Target, a Nitrosopumilus output domain-containing protein from the TACK group of archaea (possibly one domain of it): MENYTVKRALVAVIIERTLNEFGKAEYREVENRLESEYGIYFTDCLENPEYFKRVIQDIYGNAHKQILEKINDYLGELREQKDYSDFIKILEHTN
Starting binder, a 63-residue minibinder: MSEEEEEEERREFMEKSVELARKLIMAEFGVDEDDADEETKEKIDEFIKRFKKYLNLFLKKSS

Here is the predicted structure of the unmutated complex.
């Protein structure tokens, strides 16, 4: 059983790596928007999936769906654990 | 709890957490350590380095 702190760290690094694959400029903008609008960092996204979702939708538009697919790829079987599955469900929720 | 016991617990926690993160990133790349080329090994090492950085931030905060 993983400690919740481990889950926060793992999600943070997965997000960081995923966004860098789509472009460093956009990665920095996501980082800046999370901080300026919500006062949070990548390490807070597991607890704040709604804020993360809004920021990536604003910056990436339709391409945010590809970001979600890659995050799902990284998580793999971990998605069977409630904390990760709840995180993904919120990100996948359409309006 | 002695300082030595607390330090050993932190080390064991970090080692188990790193093992989890390593298994995850290796599964993502579809490799074993023995089969990964140099470029892939560098990407794995960077992933682990960043994971450790984030995890250590939380450990300092909760100390």
């Amino acid at each position: 059983m993983e400690n919740y702190t481990v889950k926060r760290a793992l999600v943070a690094v997965i997000i960081e790596r995923t966004l860098n694959e789509f472009g460093k400029a956009e990665y920095r903008e996501v980082e800046n928007r999370l901080e300026s609008e919500y006062g949070i960092y990548f390490t807070d996204c597991l607890e704040n999936p709604e804020y993360f979702k809004r920021v990536i939708q604003d910056i990436y538009g339709n391409a945010h769906k590809q970001i979600l697919e890659k995050i799902n790829d990284y998580l793999g079987e971990l998605r069977e654990q409630k904390d990760y599955s709840d995180f993904i469900k919120i990100l996948e929720h359409t309006n | 709890m002695s300082e030595e016991e607390e330090e050993e617990e932190r080390r064991e926690f970090m080692e188990k957490s790193v093992e989890l993160a390593r298994k995850l990133i290796m599964a993502e790349f579809g490799v074993d350590e023995d089969d990964a080329d140099e470029e892939t090994k560098e990407k794995i090492d960077e992933f682990i380095k960043r994971f450790k950085k984030y995890l250590n931030l939380f450990l300092k905060k909760s100390s």

The site on the target is built mostly from helices. One stretch runs from T5 to E21 and offers a greasy strip (V6, A9, L10, V13, I14) edged by charged residues (R8, E16, R17). A second, from K70 to L78, adds K70, D73, Y74, L75 and L78. Y41, in a loop, sits beside F42 and T43.

The binder meets this surface with two helices. On helix 1, F13, S17, L20 and L24 touch mostly greasy target residues, while E28 forms a salt bridge with the target's K70. On helix 2, F47, F51, Y54, L55 and F58 cover the T5 to R17 stretch, and R50 pairs with the target's E16.

The structures and the verdicts below all come from computation, not from binding measurements. Each variant is compared with the baseline, meaning the best design so far.

Problem: Is binding to the target preserved, improved, or reduced following Y54H?

Solution: Reduced, and by a large margin in the prediction, so the baseline stays as it is. In the baseline, Y54 on helix 2 lies against the target's A9, A12, V13, E16 and T43, and hydrogen-bonds to E16. With H54, the model no longer places the complex with any confidence, so there are no new contacts to read. Histidine is also aromatic, but it is smaller and more polar than tyrosine, and probably fills this mostly greasy spot less well.

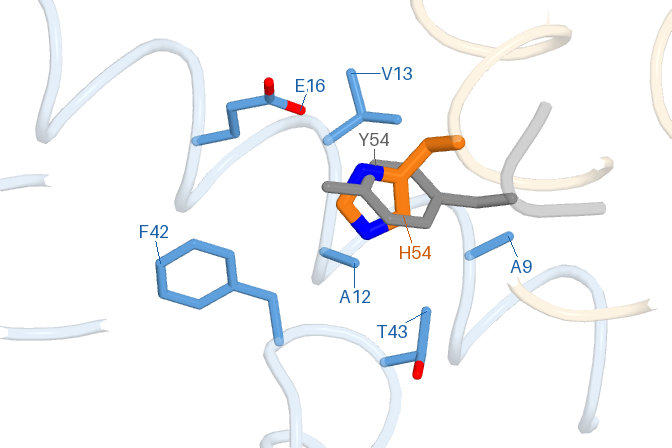
Close-up of Y54H, with the old side chain in gray, the new one in orange and target residues A9, A12, V13, E16, F42 and T43 in blue. Only one of the repeated predictions is pictured each time, with dashes for its possible hydrogen bonds; the discussion ignores those that don't recur across predictions.

Problem: Is L20E likely to make the binder stickier toward the target?

Solution: No, likely less sticky; the predicted loss is plain, and the baseline is kept. L20 on helix 1 rests against the target's E2. E20 has no lasting contact with the target, and two contacts on helix 2 vanish as well: F47 with R17, and L55 with A9. The likely reason is charge: a greasy side chain gives way to an acid close to an acidic target residue, where the two would tend to repel.

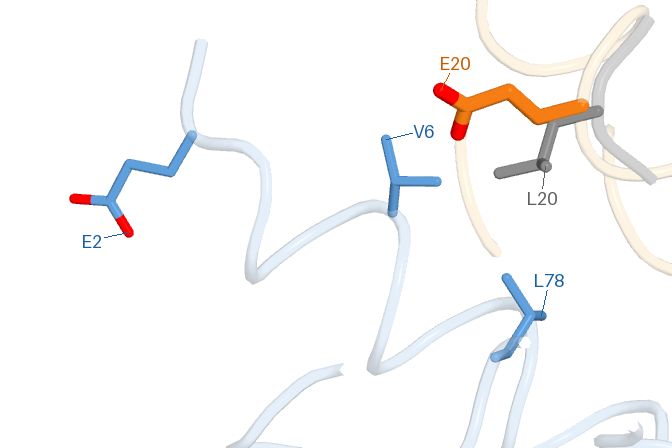
Close-up of L20E, with target residues E2, V6 and L78.

Problem: Suppose L55W were introduced into the binder. What would happen to its binding?

Solution: It would probably weaken a great deal, according to the model, and the swap is dropped. L55 on helix 2 nestles against the target's T5, V6 and A9. With W55, the predicted complex becomes too uncertain to give a trustworthy set of contacts. Tryptophan is greasy too, so polarity is not the obvious problem. Size is the likelier one: a much bulkier side chain may not fit where leucine does.

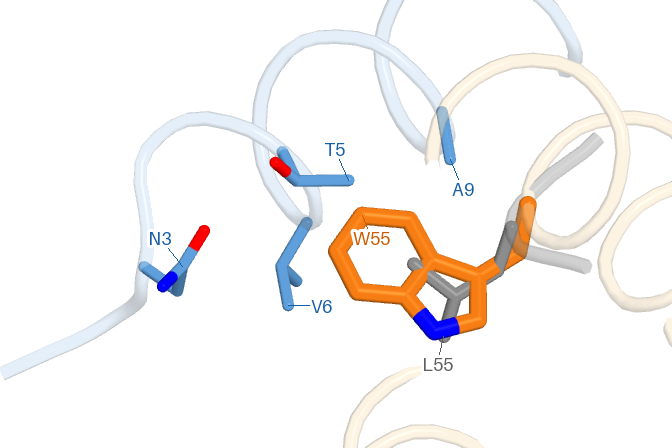
Close-up of L55W, the variant laid onto the earlier design's pose, with target residues N3, T5, V6 and A9.

Problem: Is binding to the target preserved, improved, or reduced following F58L?

Solution: Improved, the prediction says, and plainly so. L58 joins the baseline. F58, near the end of helix 2, touches the target's T5, R8, A9 and T43, and L58 touches the same four. The contact list therefore doesn't explain the gain. One possibility is that the smaller leucine keeps the greasy contact with less crowding, but that is only an inference.

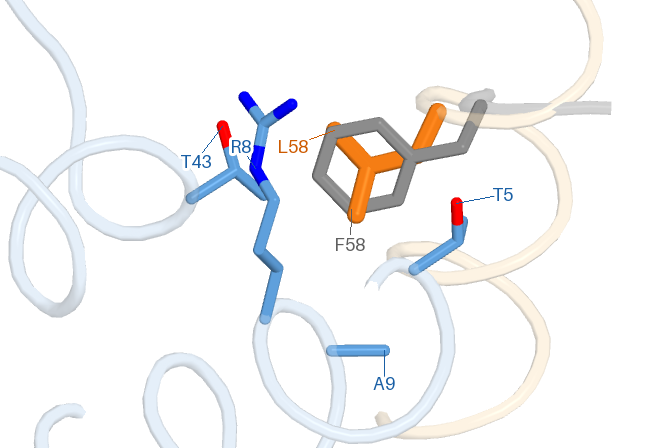
Close-up of F58L, with target residues T5, R8, A9 and T43.

Problem: Is F51W likely to make the binder stickier toward the target?

Solution: No, likely far less sticky in the model's view, and the baseline keeps F51. This phenylalanine sits mid-helix 2, against V6, A9, L10 and V13, the heart of the target's greasy strip. With W51, the model loses confidence in how the two proteins fit together. Both side chains are aromatic and greasy, so the extra bulk of tryptophan is the most likely culprit.

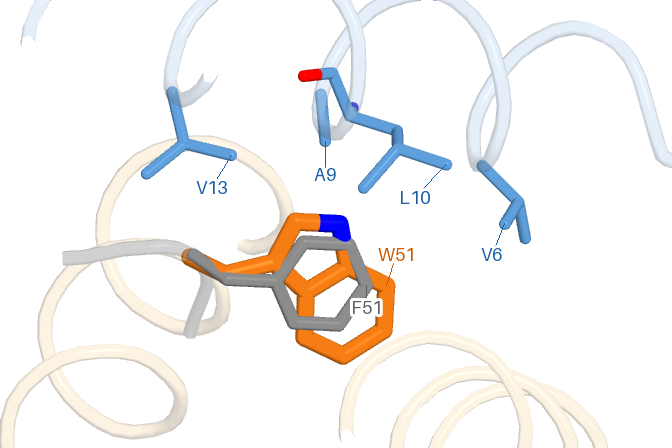
Close-up of F51W, with target residues V6, A9, L10 and V13.

Problem: Suppose S17L were introduced into the binder. What would happen to its binding?

Solution: It would probably weaken sharply, by the model's reckoning, and the baseline goes on without it. S17 on helix 1 is a small residue lying against the target's V6, and L17 still touches V6. The changes are around it: F13 trades N3 for M1, L20 loses E2, and L55 loses V6. Leucine would seem a natural partner for valine, yet its larger size may push neighboring side chains out of place.

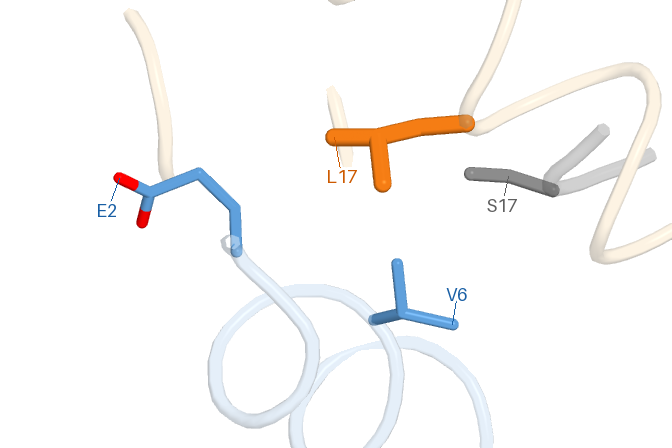
Close-up of S17L, with target residues E2 and V6.

Problem: Is binding to the target preserved, improved, or reduced following F47M?

Solution: Reduced, with a large predicted drop, so F47 stays in the baseline. F47 on helix 2 rests on the target's V13 and R17, and M47 reaches both as well. Elsewhere, L24 loses its contact with I14, and the binder's K43 comes near the target's R17, which puts two positive charges close together. Methionine is greasy but lacks the flat aromatic ring, which may be what this spot misses.

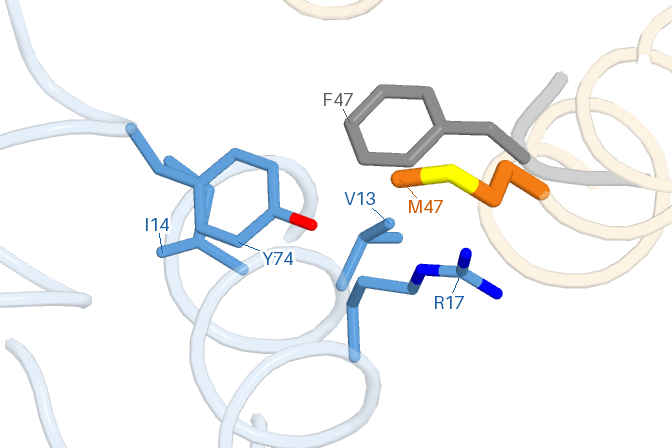
Close-up of F47M, with target residues V13, I14, R17 and Y74.

Problem: Is L57M likely to make the binder stickier toward the target?

Solution: No, likely unchanged, as far as the model can tell, and the baseline keeps L57. This helix 2 leucine has no lasting contact with the target, whereas M57 settles against the target's Y41. The added contact brings no predicted benefit. Both side chains are greasy and similar in size, so the exchange is a mild one.

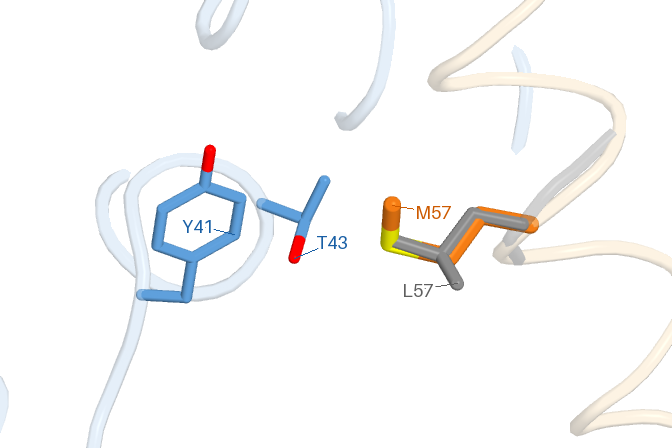
Close-up of L57M, with target residues Y41 and T43.

Problem: Suppose I25S were introduced into the binder. What would happen to its binding?

Solution: It would probably weaken, with a plain predicted loss, and the swap isn't kept. I25 on helix 1 makes only slight contact with the target's R17 and Y74, and S25 makes none that lasts. Two contacts appear elsewhere, F47 with Y74 and R50 with E16, but they don't rescue the prediction. Serine is smaller and more polar, so the likely cost is a loss of greasy surface at the edge of the interface.

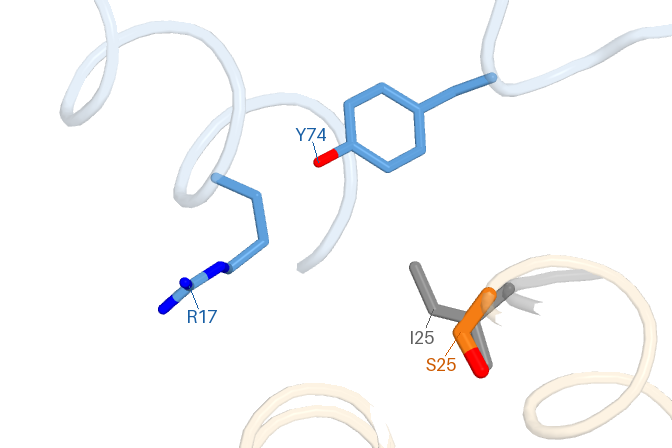
Close-up of I25S, with target residues R17 and Y74.

Problem: Is binding to the target preserved, improved, or reduced following Y54K?

Solution: Reduced, and heavily, in the prediction; Y54 remains in the baseline. There it lies against A9, A12, V13, E16, Y41 and T43 of the target and hydrogen-bonds to E16. With K54, the whole predicted pose shifts, leaving the lysine with only faint contact to L10 and L78. A positive charge might have paired with E16, but no such pair forms. As with H54, the replacement lacks tyrosine's combination of a large ring and a hydroxyl group, which probably matters here.

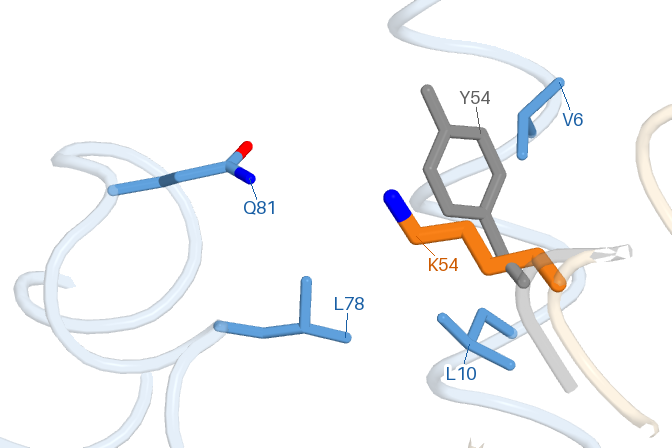
Close-up of Y54K, the old binder laid onto the new pose, with target residues V6, L10, L78 and Q81.

Problem: Is E28Y likely to make the binder stickier toward the target?

Solution: Yes, likely stickier; the predicted gain is plain, and Y28 joins L58 in the baseline. E28 on helix 1 has a salt bridge with the target's K70, but its negative charge also sits close to that of D73. Y28 hydrogen-bonds to K70 and lies against K70, D73 and Y74. Nearby, I25 and F47 now touch Y74, and F47 touches I14. Tyrosine probably helps by removing the clash of like charges and adding an aromatic surface.

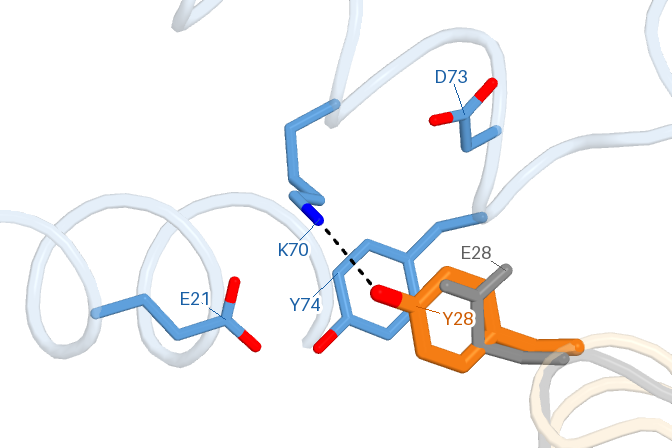
Close-up of E28Y, with target residues E21, K70, D73 and Y74.

Problem: Suppose S62W were introduced into the binder. What would happen to its binding?

Solution: Probably little change at all, by prediction, and the baseline keeps S62. This serine lies near the very end of the binder, without lasting contact to the target. W62 only grazes the target's N3 and T5. A large aromatic side chain can add grip when it is well buried, but so light a touch probably offers little.

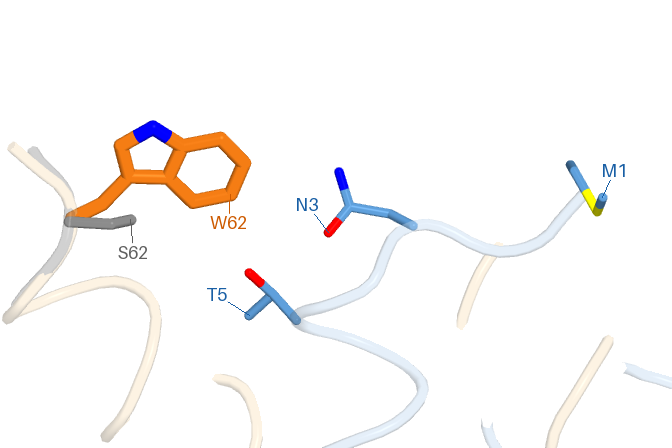
Close-up of S62W, with target residues M1, N3 and T5.

Problem: Is binding to the target preserved, improved, or reduced following K52Q?

Solution: Preserved, in the model's estimate, and the baseline carries on with K52. Neither the lysine nor the glutamine at this helix 2 position has a lasting contact with the target. The one listed difference is that L57 no longer touches Y41. Removing a positive charge probably matters little where that charge has no partner on the target.

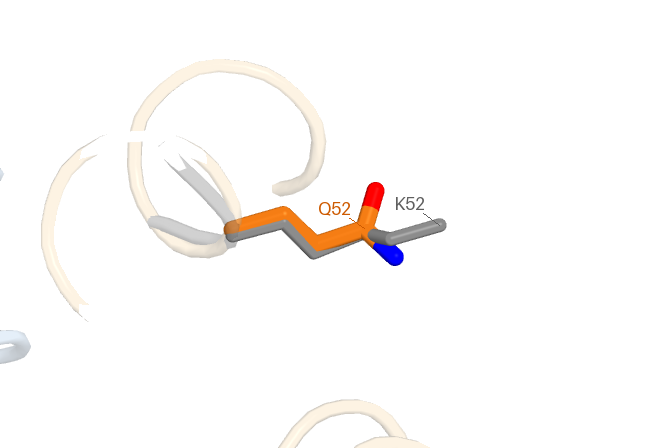
Close-up of K52Q, with no target residue near enough to be drawn.

Problem: Is L24T likely to make the binder stickier toward the target?

Solution: No, likely unchanged, the model suggests, so L24 stays in the baseline. L24 on helix 1 rests on the target's L75 and L78, and T24 keeps only L78. Losing a greasy contact might be expected to cost something, yet the prediction barely moves. Threonine still has a methyl group to offer L78, which may be enough at this spot.

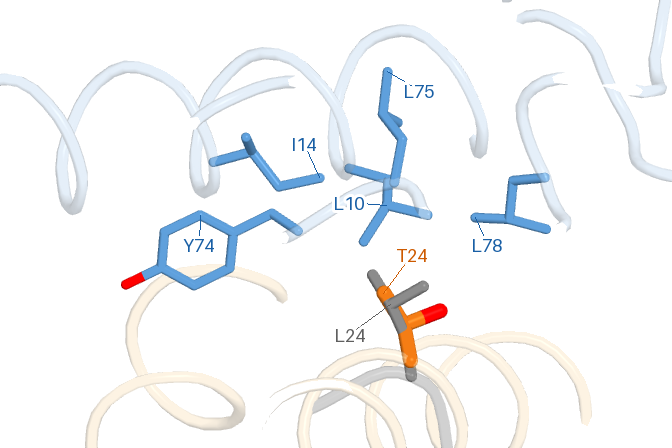
Close-up of L24T, with target residues L10, I14, Y74, L75 and L78.

Problem: Suppose F29Y were introduced into the binder. What would happen to its binding?

Solution: Probably little change at all, on the model's evidence, and F29 remains in the baseline. F29, toward the end of helix 1, only brushes the target's R17. Y29 hydrogen-bonds to R17, and the backbone of the binder's K43 gains a hydrogen bond to the same residue. Neither addition lifts the prediction. Polar bonds at an interface often replace bonds to water, so their net gain can be small.

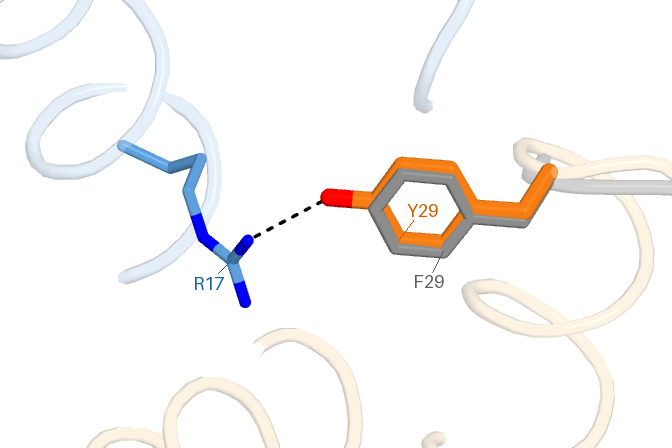
Close-up of F29Y, with target residue R17.

Problem: Is binding to the target preserved, improved, or reduced following Y28D?

Solution: Reduced, plainly though not drastically, in the prediction, so the baseline holds on to Y28. There, Y28 hydrogen-bonds to K70 and lies against K70, D73 and Y74. D28 forms a salt bridge with K70 and still touches Y74. Around it, L24 loses L75, F47 loses I14, and I25 moves from Y74 to R17. The salt bridge probably doesn't make up for the lost aromatic surface, in keeping with the earlier variant that took E28 to tyrosine.

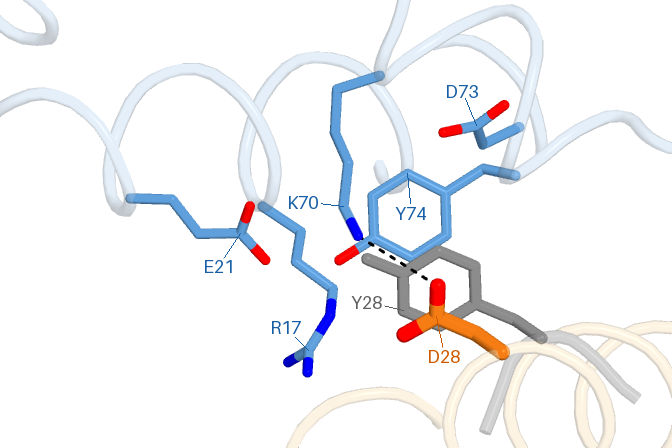
Close-up of Y28D, with target residues R17, E21, K70, D73 and Y74.

Problem: Is F13L likely to make the binder stickier toward the target?

Solution: No, likely unchanged, going by the prediction, and the baseline keeps F13. F13, early in helix 1, lies against the target's V6, and so does L13. Elsewhere, R50 gains packing against E16, while F51 loses V6 and L57 loses Y41. Either greasy side chain probably serves V6 well enough.

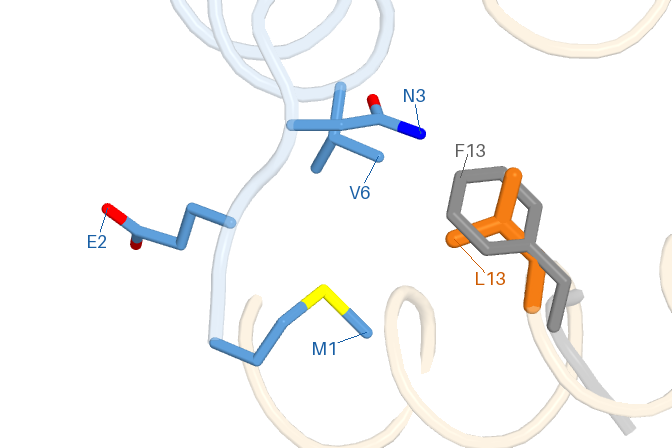
Close-up of F13L, with target residues M1, E2, N3 and V6.

The best design is therefore the starting binder with F58L+E28Y, and its predicted binding is far better than the start's: MSEEEEEEERREFMEKSVELARKLIMAYFGVDEDDADEETKEKIDEFIKRFKKYLNLLLKKSS

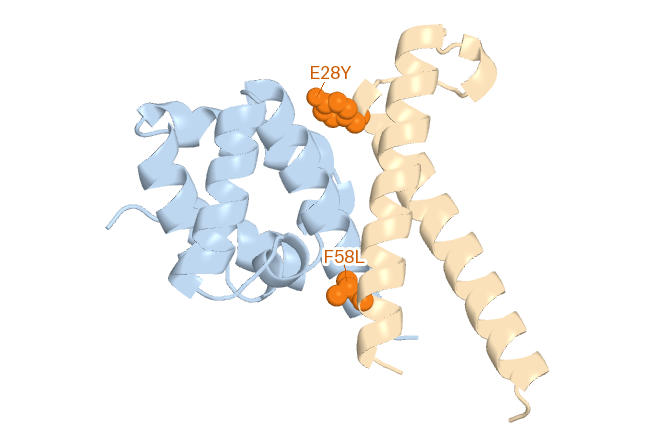
The whole final complex, with the target in pale blue, the binder in pale orange and the side chains that differ from the start as orange spheres.

What does this target want from a binder? The predictions favor a greasy, closely fitted face on helix 2. F47 and F51 cover the strip around V13, and methionine at 47 or tryptophan at 51 is predicted to cost a lot. L55 suits T5, V6 and A9, where tryptophan seems too big. Position 58 favors leucine over phenylalanine. Y54 looks central: it spans greasy residues and bonds to E16, and neither histidine nor lysine stands in for it.

On helix 1, the predictions favor a small residue at 17, greasy ones at 20 and 25, and tyrosine at 28, facing K70, D73 and Y74. Both acids tried at 28 rank below tyrosine, even though each pairs with K70. R50 keeps its salt bridge with E16 in the final design, but no swap tests it.

Positions 13, 24, 29, 52, 57 and 62 tolerate the single swaps tried, so they look less decisive. What to avoid is extra bulk where the fit is already close, and acids near E2 or D73. A new contact is not a gain in itself: several variants add one without any predicted benefit.